Reshaping a minibinder against biotin carboxyl carrier protein

The surface this binder covers is a patch of strands and loops on the biotin carboxyl carrier protein of acetyl-CoA carboxylase from Rhodobacterales. It presents a tyrosine, a proline and a methionine, along with a lysine and several acidic side chains. The structures here are computed, and every effect on binding comes from how a prediction model rates the interface, with nothing measured.

Target sequence: MAAPAPAAGSATEDPASHPGAVTSPMVGTVYMQAEPGAPAFVSVGTQVSEGDTLLIIEAMKTMNHIPAPRGGTVKRILIEDGAAVEYGAPLMIIE

Starting binder, 79 residues: GPEPRLSPRRVRFIIAWFSVQLDQAYERGDIARMERLLERARRALERMRRQGIDEEDYEEMRRIYEEYRRELERLKRAQ

This is the structural model for those sequences.
């Protein structure tokens, strides 16, 4: 039996478990801007305060603003504009 | 600068956004807002035509525009 390659699998591969993870509070479709032609609410490197809008989740003819749960810097954005998300889906990392 | 390319994701956002905004303005009877939204939607439809976007998406946006244009005219006649 061949020896496996050095273990690259790490316990840190679940982004939803990351301490800075922002997860979806609902099912819907993600949009990164307030309206057509507007700039995105955030990008990697954006500094946010608690309560700042990070993105919208659209469901049932409602545009639901998703606020930053704390201040920090957006380190990773884990979804694409227009993606469908479920409850608990990891959206981004803020540290 | 040149007009940004409309990806399928951007097109679906435009459709969803206008659908939400027009529905809300209609529910409130907000004629002035409906007029402004429909003019923006008309310009969006022209851009979609110029860029040759997916036929089903174009037709969906066109139907939303025409539906609310008719509803606006009904509200204006009721004044």
């Amino acid at each position: 039996m061949a020896a496996p390659a050095p273990a690259a699998g790490s316990a840190t591969e679940d982004p939803a478990s990351h301490p800075g993870a922002v997860t979806s509070p609902m099912v819907g479709t993600v949009y990164m801007q307030a309206e057509p032609g507007a700039p995105a609410f955030v990008s990697v490197g954006t500094q946010v305060s608690e309560g700042d809008t990070l993105l919208i989740i659209e469901a049932m003819k409602t545009m639901n603003h998703i606020p930053a749960p704390r201040g920090g810097t957006v380190k990773r954005i884990l979804i694409e504009d227009g993606a469908a998300v479920e409850y608990g889906a990891p959206l981004m990392i803020i540290e | 600068g040149p007009e940004p390319r409309l990806s399928p994701r951007r097109v679906r956002f435009i459709i969803a956004w206008f659908s939400v905004q027009l529905d809300q303005a209609y529910e409130r009877g907000d004629i002035a807002r409906m007029e402004r939204l429909l003019e923006r939607a008309r310009r969006a439809l022209e851009r979609m035509r110029r860029q040759g976007i997916d036929e089903e998406d174009y037709e969906e946006m066109r139907r939303i525009y025409e539906e609310y244009r008719r509803e606006l005219e009904r509200l204006k006649r009721a004044q």

The binder meets the target mainly through its first helix, where Phe13, Trp17 and Val20 line up on successive turns. Binder Arg9, on the same helix, and Arg40, on the second, form salt bridges with target Glu80 and Glu35, respectively. Each round applies one or more swaps to the running best, beginning with this design.

Round 1 tries V20R, which is predicted to be severely damaging. Binder Val20 rests against target Lys61 and Met63, and with arginine there the model cannot place the binder with confidence. A long, charged side chain probably fits poorly between a methionine and another positive charge. Valine stays.

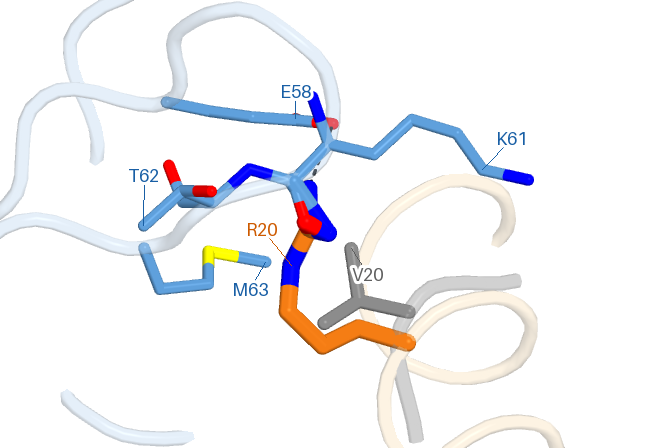
V20R beside target Glu58, Lys61, Thr62 and Met63, with the old side chain in gray, the new one in orange and target residues in blue. The close-ups each come from a single predicted structure, whose polar contacts are dashed; only those that persist from model to model count as bonds in the text.

In round 2, F13N+V20I is far inferior by the score. Binder Phe13 normally lies against target Tyr31, Gln33, Glu35 and Pro36, but this variant has no reliable docked position. Trading a broad ring for a small amide looks more disruptive than adding one carbon to valine, although the two effects cannot be separated. Neither swap is kept.

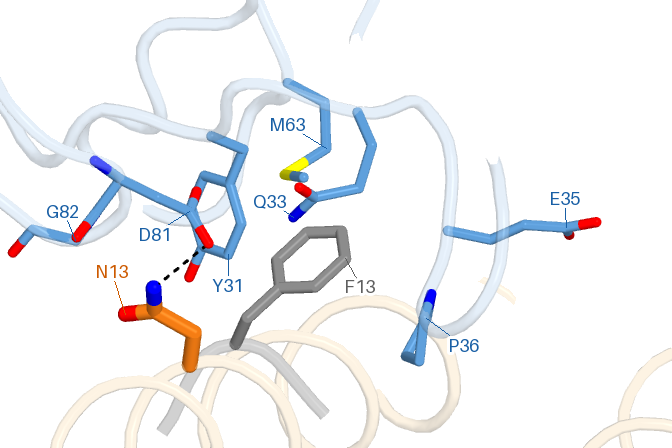
F13N among target residues including Tyr31, Gln33, Glu35 and Pro36.

V20E, in round 3, is computed to be strongly unfavorable and is dropped. Glutamate could in principle pair with target Lys61, yet valine's contacts with Lys61 and Met63 give way to an uncertain complex. Since both charges fare badly, this spot seems to prefer a compact, nonpolar side chain.

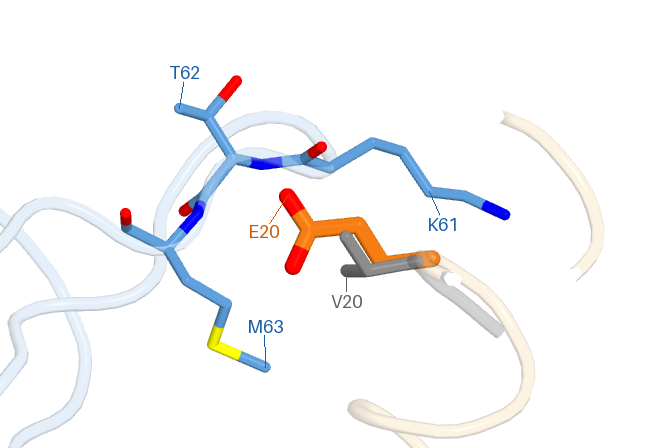
V20E laid onto the earlier design's pose, near target Lys61, Thr62 and Met63.

Round 4 makes the swap R10K, and it is predicted to be helpful. Neither the old arginine nor the new lysine holds a lasting contact with the target from this first-helix position, so the contacts do not explain the gain. Lys10 enters the running best.

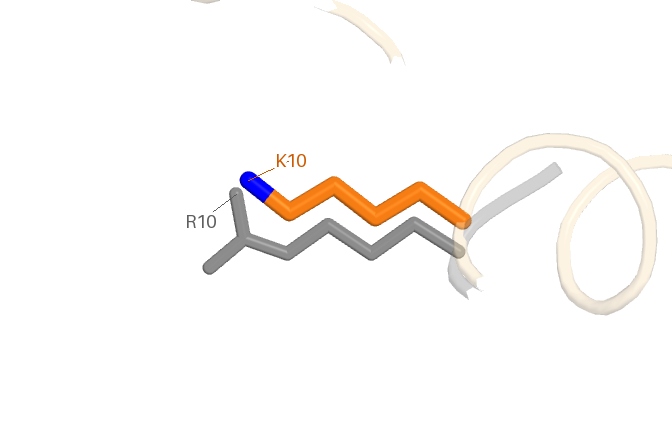
R10K, with no target residue close enough to be drawn.

Round 5 combines F13D+R40L, a pair predicted to be very harmful. It removes both the binder's ring against target Tyr31 and Pro36 and its salt bridge to Glu35, and no convincing pose remains. Aspartate may also repel Glu35 just as that residue loses its positive partner. Either swap could be responsible, and both are discarded.

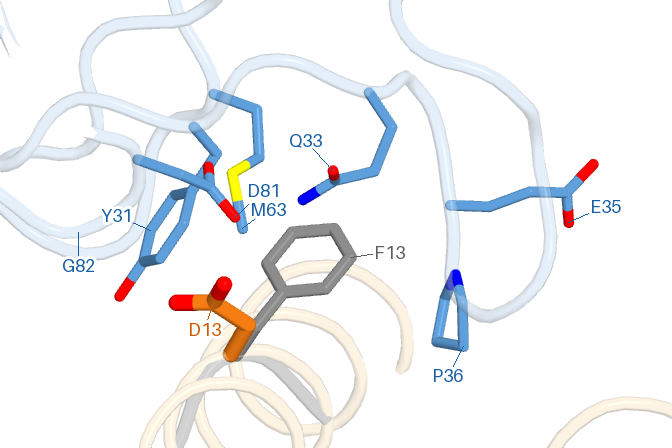
F13D laid onto the earlier design's pose, with target residues including Tyr31, Gln33, Glu35 and Pro36.

W17F+R43E+Y68W, in round 6, is inferior by the score and is set aside. Binder Trp17 donates a hydrogen bond to the backbone of target Ala34 while touching Glu35, Pro36 and Met63. Phenylalanine, smaller and lacking the ring NH, keeps only the Glu35 and Pro36 contacts. Binder position 43, in the second helix, has no stable contact before or after, and position 68, in the third, loses a glancing touch on target Lys61. The losses at position 17 are the likeliest cause, though they are not isolated.

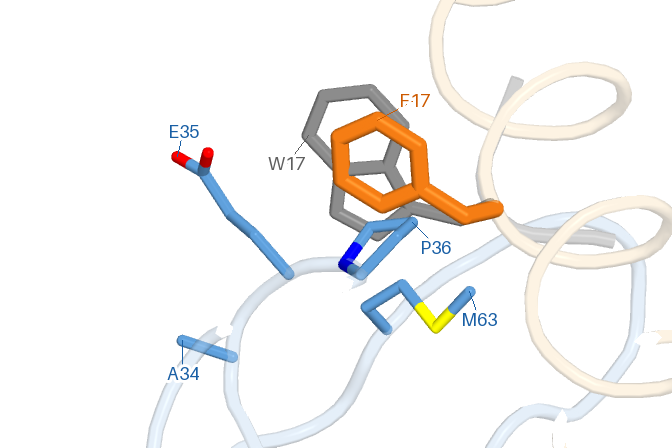
W17F beside target Ala34, Glu35, Pro36 and Met63.

Round 7 tests W17N alone, which is computed to be highly unfavorable. The model no longer settles on a placement for the binder. Asparagine can donate a hydrogen bond, but it is presumably too small to span target Ala34, Pro36 and Met63 as the double ring does. Tryptophan remains.

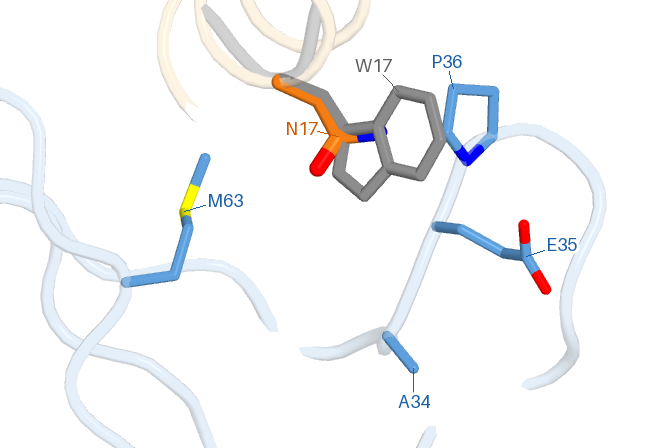
W17N laid onto the earlier design's pose, near target Ala34, Glu35, Pro36 and Met63.

In round 8, D23I is predicted to be tolerated, with essentially no change. Farther along the binder's first helix, Asp23 leans on target Lys61, and isoleucine does the same. This suggests that aspartate's negative charge adds little here, despite the neighboring lysine. The running best keeps Asp23.

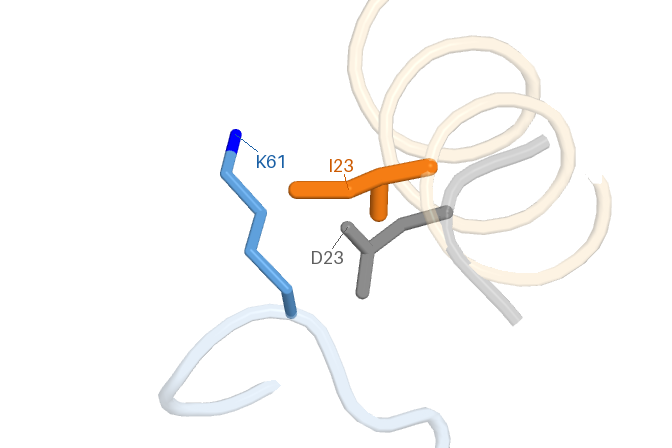
D23I next to target Lys61.

Round 9 brings R9F+R12H+I14L, and the trio is predicted to be harmful. Binder Arg9 gives up its salt bridge to target Glu80, and phenylalanine settles against Tyr31, Asp81 and Gly82 instead. Binder position 12 still grazes target Tyr31, and position 14 still meets Pro36. Elsewhere, binder Ala16 loses contact with target Tyr31, and binder Asp23 with Lys61, hinting that the helix sits differently. None of the three is carried forward.

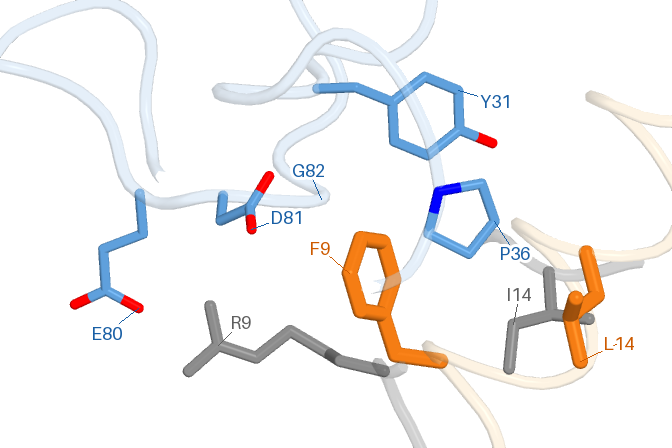
R9F and I14L with target Tyr31, Pro36, Glu80, Asp81 and Gly82.

D23H, in round 10, is superior by the score. Histidine lies against target Lys61 as aspartate did, but two hydrogen bonds absent from the running best appear nearby: binder Ser19 to Lys61, and binder Gln24 to that lysine's backbone. The ring may help seat the lysine where its neighbors can reach it. His23 is kept.

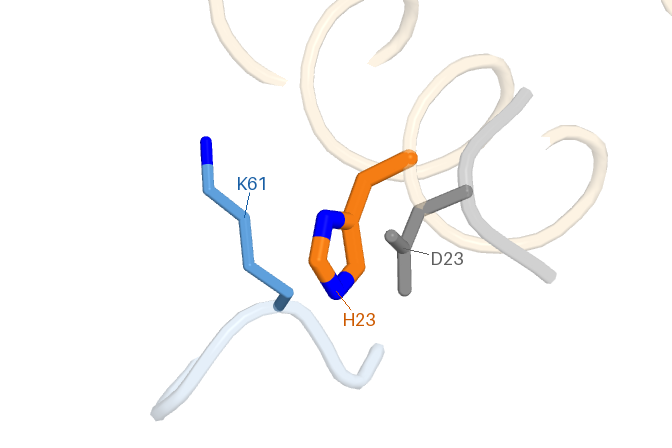
D23H next to target Lys61.

Round 11 follows with H23E, which is computed to be unfavorable. Glutamate fails to maintain histidine's contact with target Lys61, despite their opposite charges. Taken with aspartate and isoleucine, this suggests that fit matters more than charge at binder position 23. Histidine stays.

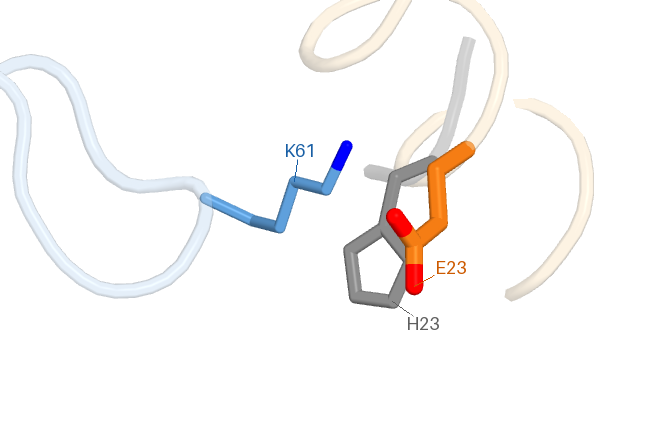
H23E next to target Lys61.

In round 12, Q21V is predicted to be damaging. Binder Gln21 only brushes target Met63, and valine makes no consistent contact. So faint a contact is a thin explanation. Valine branches close to the backbone and may also suit the first helix less well. Glutamine is retained.

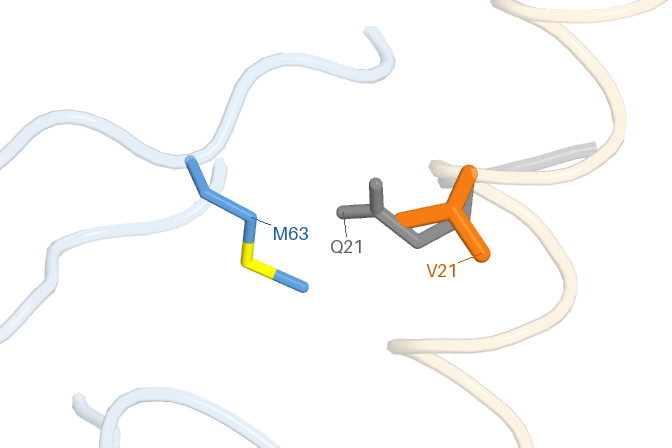
Q21V near target Met63.

Round 13 tries F13Y, and the result is far inferior by the score. One added hydroxyl turns the ring's fit against target Tyr31, Gln33, Glu35 and Pro36 into a complex the model cannot confidently assemble. The site apparently lacks either room for that oxygen or a partner for it. The binder keeps Phe13.

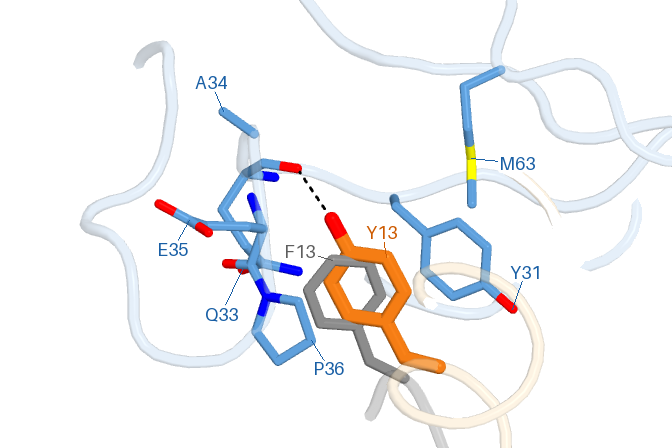
F13Y among target Tyr31, Gln33, Ala34, Glu35, Pro36 and Met63.

R9H+F13M, in round 14, is predicted to be very harmful and is not adopted. Binder Arg9 had engaged target Glu80 and Asp81, and binder Phe13 the surface around Tyr31 and Pro36, whereas the variant has no dependable pose. Methionine is nonpolar but flexible, and may be a poor substitute for a flat ring. The histidine could share the blame.

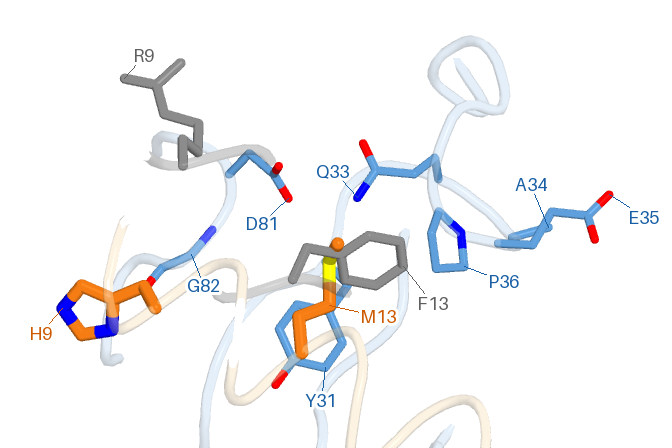
F13M and R9H with target residues including Tyr31, Gln33, Pro36 and Asp81.

Round 15 pairs R9T+S19D, which is predicted to be advantageous. Threonine forfeits the salt bridge to target Glu80 but still touches Asp81. At binder position 19, serine's hydrogen bond to target Lys61 becomes a salt bridge from aspartate, and binder Lys10 gains a hydrogen bond to target Gln33. The new charge pair plausibly helps, though neither swap is tested alone, and the Glu80 bridge is evidently dispensable in this setting. Both swaps join the running best.

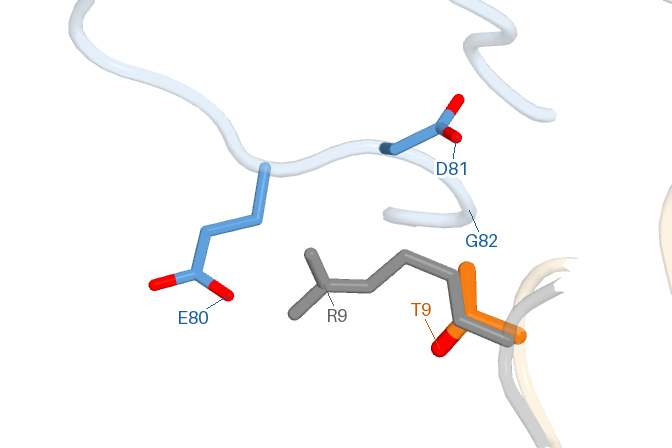
R9T beside target Glu80, Asp81 and Gly82.

In round 16, W17L+D19K is computed to be strongly unfavorable. The binder's placement becomes uncertain, and there are two plausible reasons. Leucine cannot supply tryptophan's hydrogen bond to target Ala34 or match its broad surface, and lysine puts a like charge where aspartate paired with target Lys61. The running best is unchanged.

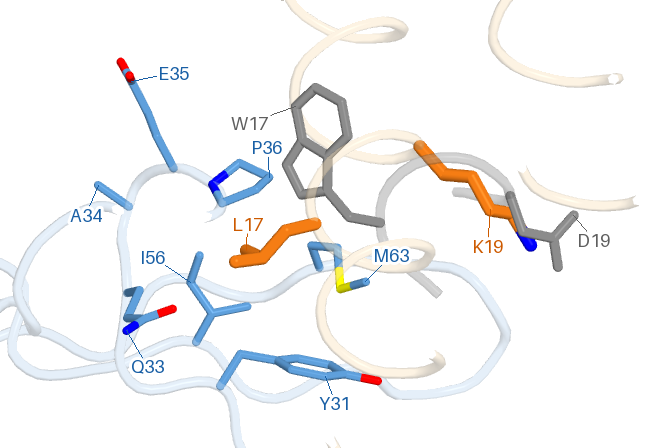
W17L and D19K with target residues including Ala34, Glu35, Pro36 and Met63.

Round 17 introduces I14T+A16R+M48F, a set predicted to be helpful. Binder Ala16 had a small nonpolar contact with target Tyr31, while the much longer arginine reaches target Glu58 and forms a salt bridge. Threonine at binder position 14 preserves the contact with target Pro36, and position 48, in the second helix, has no persistent target contact either way. The new bridge is the most visible explanation, but the credit cannot be divided. All three swaps are kept.

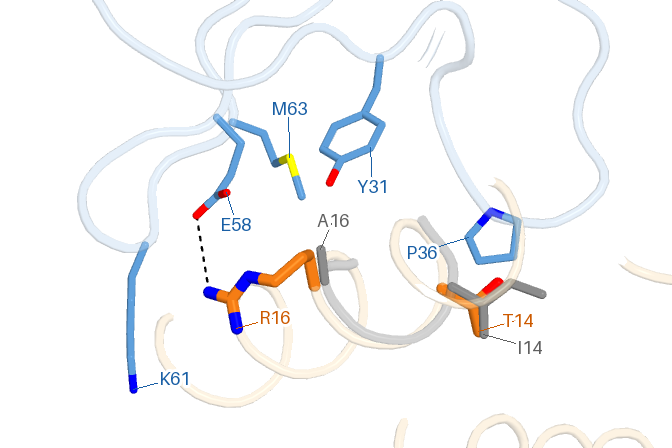
A16R and I14T with target Tyr31, Pro36, Glu58, Lys61 and Met63.

The overall best design carries R9T+R10K+I14T+A16R+S19D+D23H+M48F. It is far superior to the start by the score, and its interface is predicted with confidence.

Final binder: GPEPRLSPTKVRFTIRWFDVQLHQAYERGDIARMERLLERARRALERFRRQGIDEEDYEEMRRIYEEYRRELERLKRAQ

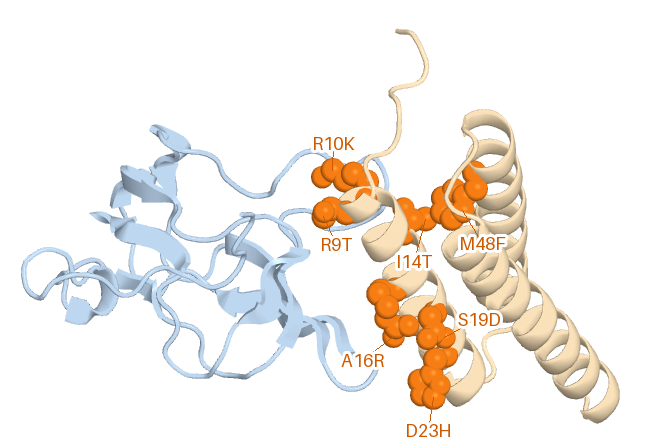
The whole final complex, with the target in pale blue, the binder in pale orange and side chains that differ from the start as orange spheres.

Against this target, the predictions favor a helix built around three nonpolar residues. Binder position 13 wants phenylalanine against target Tyr31, Gln33, Glu35 and Pro36. Position 17 wants tryptophan, which both bonds to the target's Ala34 backbone and reaches Met63. Position 20 suits a compact valine beside target Lys61 and Met63.

Around that core, the favored design matches the target's charges: binder Lys10 with target Asp81, Arg16 with Glu58, Asp19 with Lys61 and Arg40 with Glu35. Binder His23 also rests on Lys61, Gln21 is worth keeping, and threonine serves at positions 9 and 14. Several of these choices are supported only in combination. The predictions argue against either charge at position 20, a smaller residue at 17 and even tyrosine at 13. They also caution against adding an acid merely because a lysine is near, since glutamate is disfavored at both 20 and 23.